The surface that the binder covers on this target, a DUF2384 domain-containing protein from Pseudoalteromonas, has two parts: a greasy stretch of helix, and a proline-rich loop that follows it. The binder is a small protein that lays two helices across both. Everything said here about structure and binding is computed: the complexes are predicted models, judged at their interfaces, and none has been measured. Whether any of these designs really binds is unknown.

Target sequence: MDMLLSPVENNRQYEEPKFWLNFLHTNIETLANATNLPISSLRGKDRIRSPKVQNRLRDVHAILISVSPWFQSMDAAWLWFRSAPLPGFNNMSPSEVLSIYDDDGVALIQKHIRRKKFGGFA

Starting binder sequence: SESIEALIKHAKIIIKAIREVIKLAKKSKDGDEEEEKKIASKLYEVYLLFKILPFMIPQTIEELEEEQ

Here is the predicted structure of the unmutated complex.
Amino acid sequence: MDMLLSPVENNRQYEEPKFWLNFLHTNIETLANATNLPISSLRGKDRIRSPKVQNRLRDVHAILISVSPWFQSMDAAWLWFRSAPLPGFNNMSPSEVLSIYDDDGVALIQKHIRRKKFGGFA
Amino acid sequence: SESIEALIKHAKIIIKAIREVIKLAKKSKDGDEEEEKKIASKLYEVYLLFKILPFMIPQTIEELEEEQ
């Protein structure tokens, strides 16, 4: 799961968009849209490390880790995040929920994930 | 039912992806490696969409009944 993170610098690791592109087989436009971040914030070294970008990428990263065991695939988790209609959210995908609700969207998606764990494929 | 509606929408996404594979295959020239890579990539996407499908199926009769 560290495949999306930078090497350790001063006891810290950062979410690194170039590793996201390589590992998830995606592009910068798709990454920006899915995470509700401006493309320009994903290209500048200082902007990438801003709290807003880092917090958003960490939240999405945690969601992907949470659901990837269901599909046994991070590629499938990423596609799920970008496209899978969620019951109870007017068939919006997780990325659309995030786009509308921003940080509150992360909590809503995580709540949906918890419901599936306890009421789902058991 | 919200779960059934989500499942139907996901099935439509799968159908659209499969149709795109067929469209790419009909346009492909024999031996064109770049077009073959596009077809393979789209087939992989279809495969991933099917991997997501079981997660979207309603789990219990109670879940189905509550949604009606």
């Amino acid at each position: 799961m560290d495949m999306l993170l930078s090497p350790v610098e001063n006891n810290r690791q950062y979410e690194e968009p170039k590793f996201w592109l390589n590992f998830l087989h995606t592009n910068i436009e798709t990454l920006a849209n899915a995470t509700n971040l401006p493309i320009s914030s994903l290209r500048g070294k200082d902007r990438i490390r801003s709290p807003k970008v880092q917090n958003r990428l960490r939240d999405v990263h945690a969601i992907l880790i949470s659901v990837s065991p269901w599909f046994q695939s991070m590629d499938a988790a990423w596609l799920w995040f970008r496209s899978a209609p969620l019951p109870g959210f007017n068939n919006m995908s997780p990325s659309e929920v995030l786009s509308i609700y921003d940080d509150d969207g992360v909590a809503l998606i995580q709540k949906h994930i918890r419901r599936k764990k306890f009421g789902g494929f058991a | 039912s919200e779960s059934i509606e989500a499942l139907i929408k996901h099935a439509k996404i799968i159908i659209k992806a499969i149709r795109e594979v067929i469209k790419l295959a009909k346009k492909s020239k024999d031996g064109d490696e770049e077009e073959e890579k596009k077809i393979a990539s789209k087939l992989y996407e279809v495969y991933l969409l099917f991997k997501i499908l079981p997660f979207m199926i309603p789990q219990t009769i109670e879940e189905l009944e509550e949604e009606q």

On the target, the helical part offers Trp70, Phe71, Asp75, Ala76, Leu79 and Trp80. The loop offers Pro85 and Pro87, then Gly88 to Asn91, whose backbone is open to hydrogen bonds. Lys116 sits at the edge. In the starting binder, helix 1 faces the loop through Glu2, Ala6, Lys9, His10 and Ile13. Helix 2 covers the helical part through Tyr44, Leu48, Leu49, Lys51, Ile52 and Phe55. Each step below changes one or two binder residues in the template, meaning the best design so far, and a variant replaces the template only if it is predicted to bind better.

The first step makes A6D/M56F. Ala6, on helix 1, rests against the target's Pro85 and Pro87, while Met56, on helix 2, only grazes Pro85. Engagement of the target by the A6D/M56F variant is predicted to wane severely, so the template stays as it was. The model no longer places either new side chain reliably, so the contacts cannot explain the loss. One inference is that aspartate brings a charge to a spot where small, greasy alanine suited the prolines.

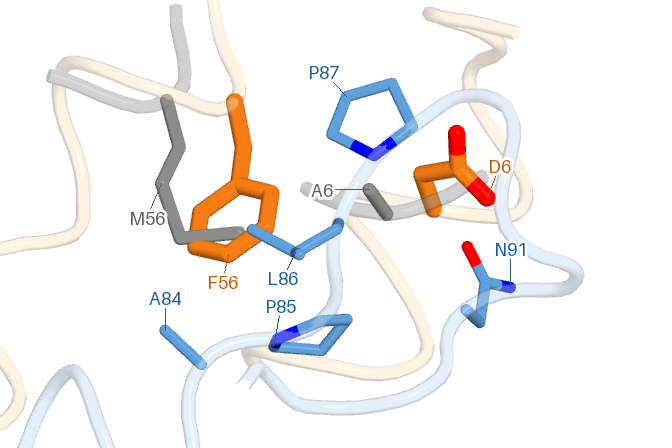
Close-up of A6D/M56F near the target's Pro85, Pro87 and Asn91, with the old side chains in gray, the new ones in orange and the target's residues in blue. These views use one predicted model apiece and draw its polar contacts as dashes; the text goes by what most predictions agree on, which may be fewer bonds.

The second step makes S3G/M56E. Ser3, near the start of helix 1, brushes the target's Pro87, and Met56 brushes Pro85. The complex formed by the target and the binder bearing S3G/M56E is likely much looser than with the template, which is kept. Again neither new residue has a trustworthy placement. Glutamate's charge probably suits Pro85 less well than methionine's greasy chain, though the pair was not separated.

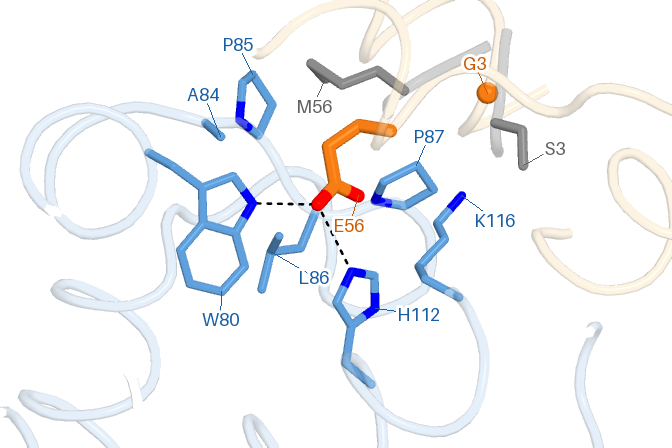
Close-up of S3G/M56E beside the target's Pro85, Pro87 and Lys116.

The third step makes I57V/Q59M, both on helix 2. Ile57 has no lasting contact with the target, and Gln59 just reaches Lys116. Binding is evaluated for I57V/Q59M, which is predicted neither to help nor to hurt, and the template is unchanged. Val57 still touches nothing steadily, and Met59 lets go of Lys116. The likely reason is that these side chains contribute little in this template.

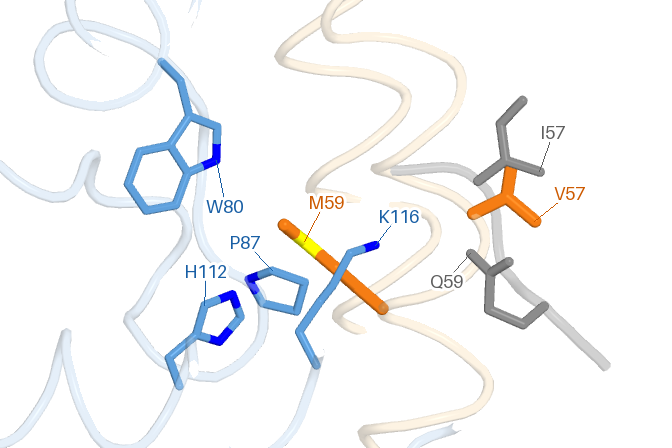
Close-up of I57V/Q59M around the target's Trp80, Pro87 and Lys116.

The fourth step makes E2R/F55W. Glu2, on helix 1, leans on the target's Pro87 and hydrogen-bonds to the backbone of Gly88; Phe55, on helix 2, lies against Trp70 and Phe71. Versus the template, E2R/F55W is predicted to bind far worse, and it is dropped. Trp55 actually gains ground, adding contacts with Trp80 and Lys116 and a hydrogen bond from its own backbone to Lys116. Arg2, however, merely skims Pro87 and Asn91, and Ile13 loses Pro85. Reversing the charge at position 2 plausibly costs the hold on the loop, but the blame cannot be divided with certainty.

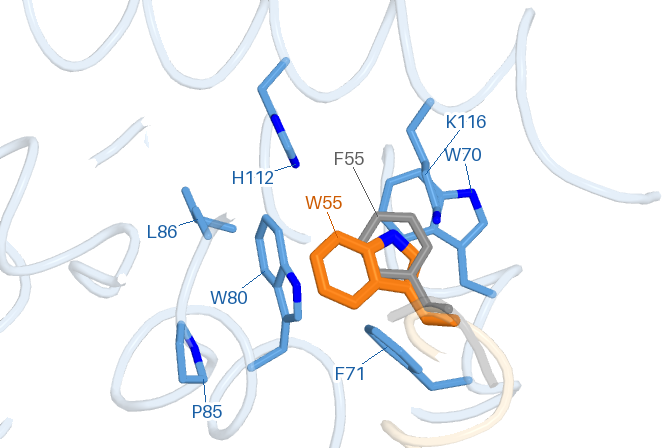
Close-up of F55W against the target's Trp70, Phe71, Trp80 and Lys116.

The fifth step makes H10I alone. His10, on helix 1, rests on the target's Pro85. Should H10I be made, recognition of the target is expected to deteriorate, so the template stands. Ile10 still covers Pro85, and Glu2 even gains a hydrogen bond from its backbone to Asn91, while Ile13 slips off Pro85. With contact at position 10 kept, the loss may reflect the missing polarity of histidine.

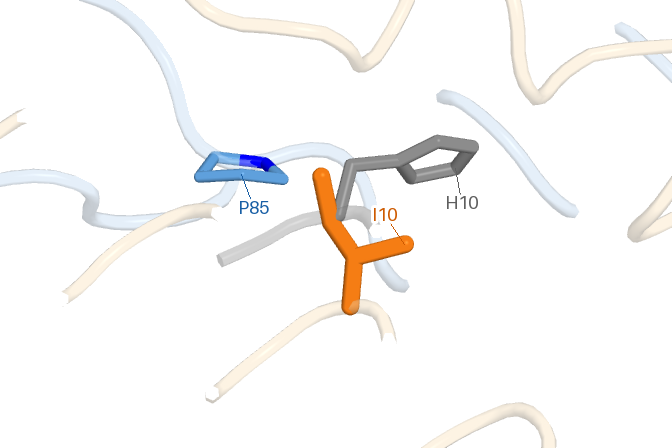
Close-up of H10I on the target's Pro85.

The sixth step makes A6G/H10Q. In the template, Ala6 touches the target's Pro85 and Pro87, and His10 touches Pro85. Engagement of the target by the A6G/H10Q variant is predicted to intensify, and this design becomes the template. Gly6 now only skims Pro85 and Asn91, Gln10 stays on Pro85, and Ile13 loses that proline. Glu2 gains most: its side chain hydrogen-bonds to the backbones of Asn90 and Asn91, and its own backbone bonds to Asn91. Perhaps the smaller glycine lets helix 1 settle differently on the loop, but the two mutations are not tested apart.

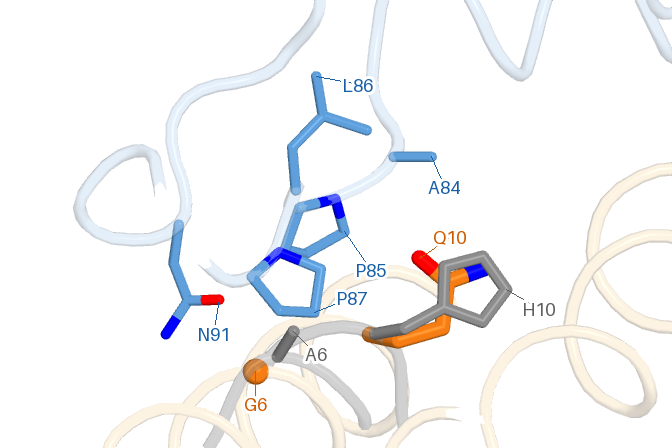
Close-up of A6G/H10Q beside the target's Pro85, Pro87 and Asn91.

The seventh step makes P58K/E63Y, both on helix 2. Pro58 brushes the target's Phe121, and Glu63 brushes Pro87 and Arg115. The complex formed by the target and the binder bearing P58K/E63Y is likely tighter than with the template, and it takes over as the template. Lys58 makes no steady contact, whereas Tyr63 settles on Pro87, joined there by Gln59. Lys51 trades Phe71 for Ser73, and Ile52 reaches Ala76. An aromatic ring against a proline is a favorable pairing, which may explain the gain.

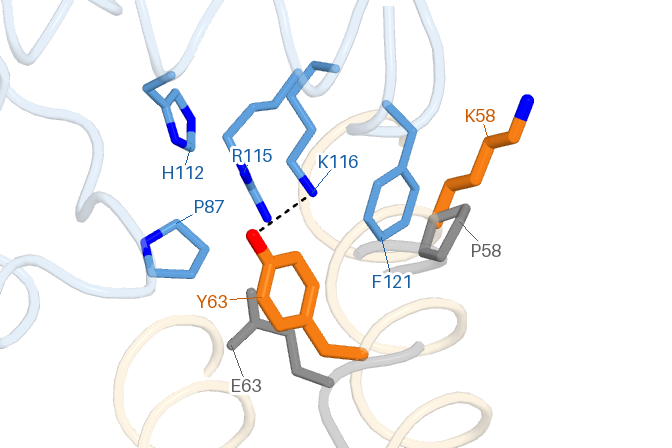
Close-up of P58K/E63Y near the target's Pro87, Arg115, Lys116 and Phe121.

The eighth step makes I52M/Y63F. Ile52, central on helix 2, fills the space among the target's Phe71, Ala76, Leu79 and Trp80; Tyr63 covers Pro87. Binding is evaluated for I52M/Y63F, which is predicted to hurt binding badly, and the template is retained. Met52 keeps all its partners but Ala76, Phe63 keeps Pro87, and Gln10 leaves Pro85. These modest shifts hardly account for so large a drop; methionine's different shape may fill the greasy pocket less well.

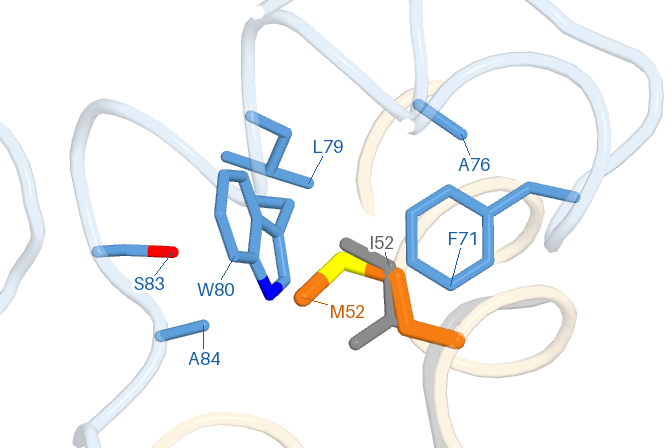
Close-up of I52M among the target's Phe71, Ala76, Leu79 and Trp80.

The ninth step makes E5R/Q59R. Glu5, on helix 1, grazes the target's Asn91, and Gln59 now touches both Pro87 and Lys116. Versus the template, E5R/Q59R is predicted to bind worse, so it goes no further. Arg5 grazes Asn91 as before, but Arg59 gives up Pro87 and remains beside Lys116. Two positive charges side by side repel, a likely part of the cost.

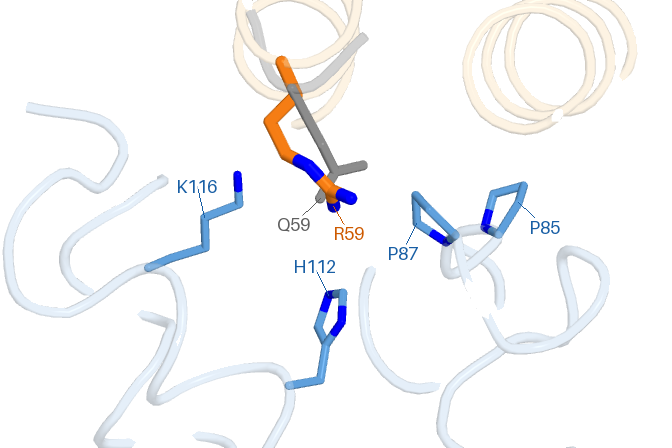
Close-up of Q59R near the target's Pro87 and Lys116.

The tenth step makes E2D/E5D on helix 1. In this template the side chain of Glu2 hydrogen-bonds to the backbones of the target's Gly88, Phe89, Asn90 and Asn91, and its own backbone bonds to Asn91; Glu5 grazes Asn91. Should E2D/E5D be made, recognition of the target is expected to deteriorate, and the template holds. Asp2 keeps the backbone of Gly88 and gains the side chain of Asn91, but loses the other three side-chain bonds to the loop's backbone. Asp5 changes nothing visible. Aspartate keeps the charge but is shorter, so it probably reaches less of the loop.

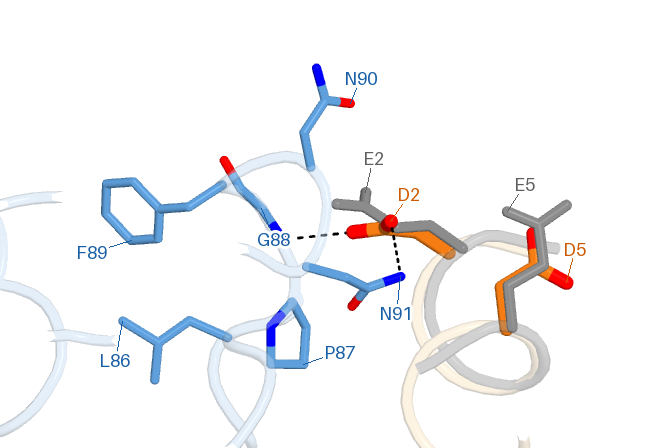
Close-up of E2D/E5D along the target's loop, from Pro87 to Asn91.

The eleventh step makes K51E/F55M on helix 2. Lys51 hydrogen-bonds to the backbone of the target's Phe71 and touches Ser73, and Phe55 lies on Trp70 and Phe71. Engagement of the target by the K51E/F55M variant is predicted to wane drastically, leaving the template in place. Glu51 bonds instead to the backbones of Gln72 and Ser73, and Met55 keeps both aromatic partners. Since contacts persist at both positions, the cause is unclear; losing the aromatic ring at 55 is one candidate.

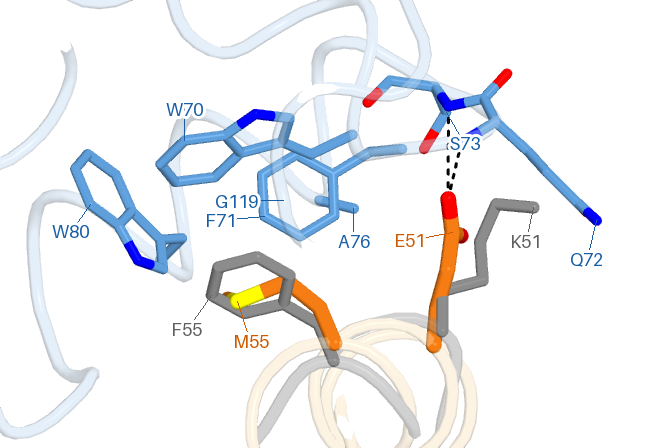
Close-up of K51E/F55M over the target's Trp70, Phe71, Gln72 and Ser73.

The twelfth step makes K9R/I13R on helix 1. Lys9 rests on the target's Pro85 and hydrogen-bonds to the backbone of Asn91, while Ile13 brushes Ser83. The complex formed by the target and the binder bearing K9R/I13R is likely looser than with the template, which remains. Arg9 repeats lysine's contacts, and Arg13 gains hydrogen bonds to Ser83. Yet Glu2 loses its bond to Gly88, and Gln10 leaves Pro85. A large, charged side chain at 13 may disturb helix 1 more than its new bonds repay.

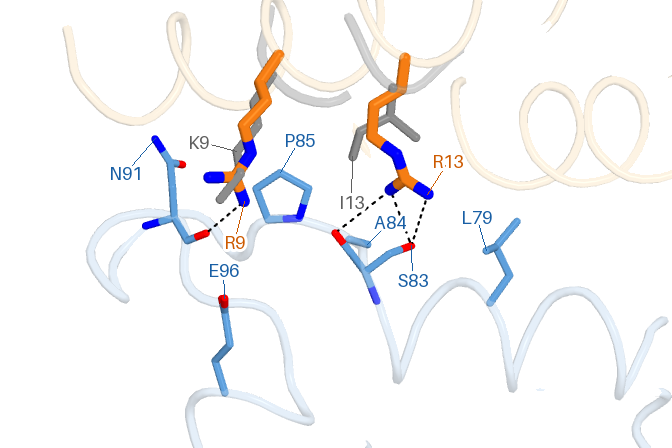
Close-up of K9R/I13R near the target's Ser83, Pro85 and Asn91.

The thirteenth step makes I13M/Y63F. Ile13 brushes the target's Ser83, and Tyr63 rests on Pro87. Binding is evaluated for I13M/Y63F, which is predicted neither to help nor to hurt, so the template carries on. Met13 makes fuller contact with Ser83, Phe63 stays on Pro87, and Gln10 drops Pro85. Both mutations keep the greasy or aromatic character of the original, which may be why little changes. The result also makes I52M the likelier culprit in the earlier pairing with Y63F.

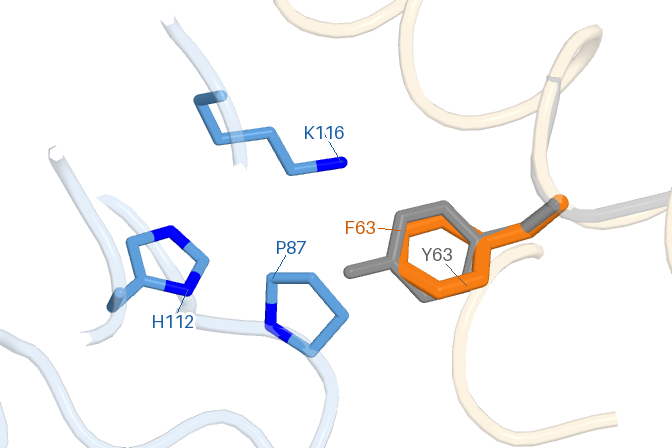
Close-up of Y63F near the target's Pro87 and Lys116.

The fourteenth step makes Q59E alone. Gln59, on helix 2, touches the target's Pro87 and Lys116. Versus the template, Q59E is predicted to bind worse, and it is set aside. Glu59 keeps both contacts and adds a salt bridge with Lys116, so the contacts do not explain the result. Opposite charges attract, but evidently that alone does not guarantee a better prediction.

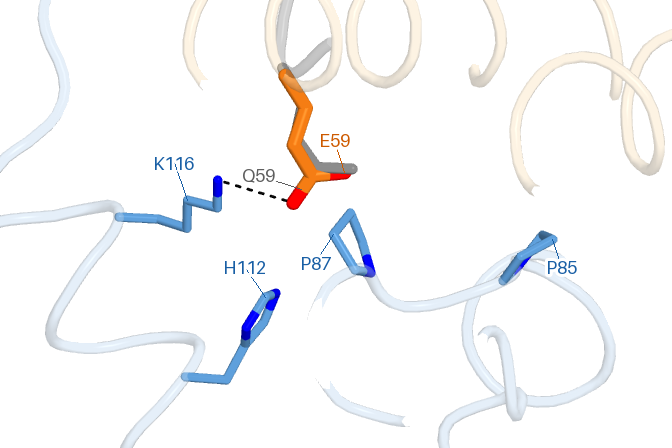
Close-up of Q59E beside the target's Pro87 and Lys116.

The fifteenth step makes L48Y/Y63R on helix 2. Leu48 nestles against the target's Asp75, Ala76 and Leu79, and Tyr63 covers Pro87. Should L48Y/Y63R be made, recognition of the target is expected to deteriorate greatly, and the template is kept. Both new residues hold their old partners, and Lys9 gains a salt bridge with Glu96. But the binder's Tyr44 leaves Asp75 for His25, and Glu2 loses its bond to the backbone of Asn91. Tyrosine's extra bulk at 48 may push its neighbors aside.

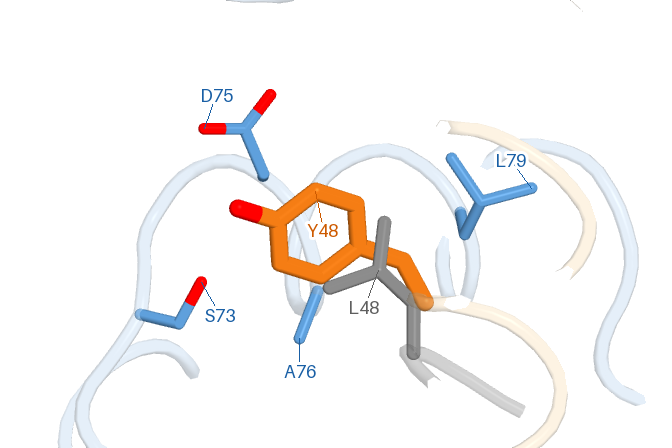
Close-up of L48Y against the target's Asp75, Ala76 and Leu79.

The sixteenth step makes Y44F alone. Tyr44, on helix 2, lies against the target's Asp75 and hydrogen-bonds to it. Engagement of the target by the Y44F variant is predicted to persist essentially unchanged, so the template is not replaced. Phe44 loses the hydrogen bond, stays against Asp75 and adds His25. The ring probably matters more here than the hydroxyl.

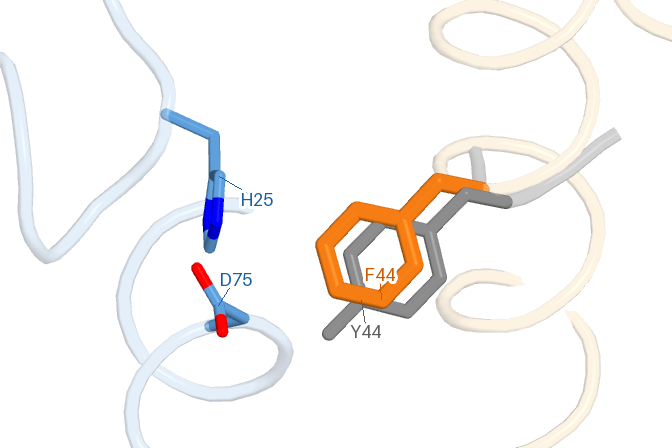
Close-up of Y44F near the target's His25 and Asp75.

The seventeenth step makes S3Y alone. Ser3, on helix 1, has no steady contact with the target in this template. The complex formed by the target and the binder bearing S3Y is likely tighter than with the template, and it becomes the new one. Tyr3 covers Pro87 and hydrogen-bonds to Lys116, while Gln59 and Tyr63 withdraw from Pro87 and Gln10 from Pro85. Tyrosine plausibly succeeds by offering both a ring for the proline and a polar group for the lysine.

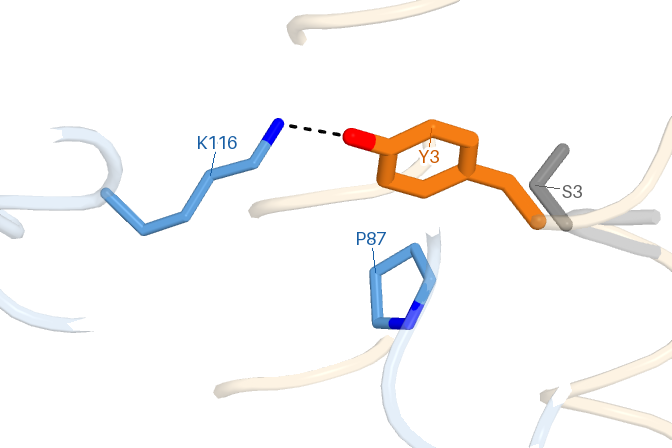
Close-up of S3Y with the target's Pro87 and Lys116.

The eighteenth step makes M56F alone. Met56, on helix 2, now sits firmly on the target's Pro85. Binding is evaluated for M56F, which is predicted to hurt binding severely, and the template stays. Phe56 holds Pro85 and adds Ala84, and Gln59 gains a hydrogen bond to Lys116, so the contacts alone do not reveal the problem. A rigid ring may fit poorly where a flexible chain did well.

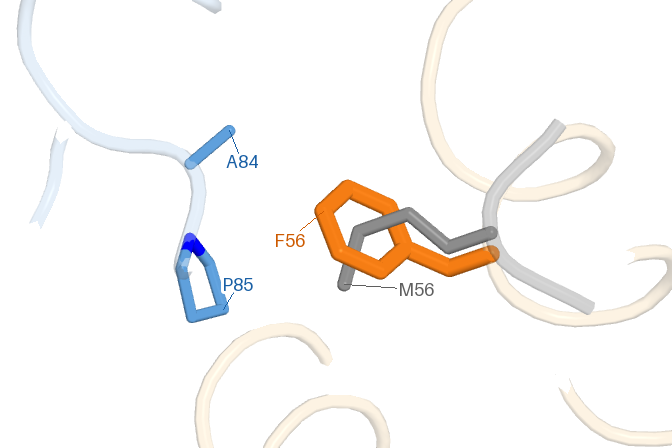
Close-up of M56F on the target's Ala84 and Pro85.

The best design overall is therefore the one made by S3Y, which also carries A6G, H10Q, P58K and E63Y. It is predicted to bind far better than the starting binder, and its modelled interface is confident.

Final binder sequence: SEYIEGLIKQAKIIIKAIREVIKLAKKSKDGDEEEEKKIASKLYEVYLLFKILPFMIKQTIEYLEEEQ

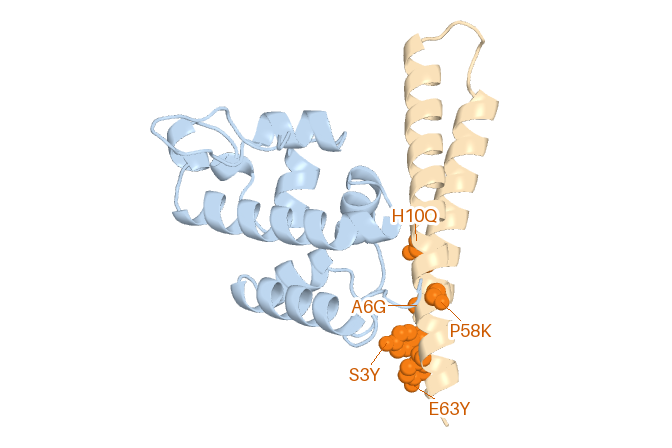
The whole final complex, with the target in pale blue, the binder in pale orange and the side chains that differ from the start as orange spheres.

What this target wants, as far as the predictions go, is a binder that grips the loop with helix 1 and fills the greasy helical surface with helix 2. At position 2 they favor glutamate, long enough to bond along the backbone from Gly88 to Asn91; aspartate and arginine both appear in weaker designs, though always with a second mutation. Position 3 favors tyrosine, over Pro87 and Lys116. Position 9 does well with lysine, on Pro85 and Asn91. Glycine at 6 and glutamine at 10 are favored as a pair, while isoleucine at 10 is not.

On helix 2, the predictions favor keeping leucine at 48, isoleucine at 52 and phenylalanine at 55, facing Asp75, Leu79 and the aromatic residues, although their replacements were tried only in pairs. Lysine at 51 carries the same caution. Position 44 needs a ring, with or without the hydroxyl. Position 56 wants methionine: phenylalanine alone is costly, and glutamate looks poor in a pair. An aromatic residue at 63 is acceptable, and tyrosine there arrived with a gain, though it no longer holds Pro87 once Tyr3 does.

The things to avoid are charge against the prolines, extra bulk within a well-filled surface, and a charged residue at 59, where both arginine and glutamate accompany weaker predictions. Above all, a new contact is not a gain in itself: several variants add hydrogen bonds or salt bridges and are still predicted to bind worse.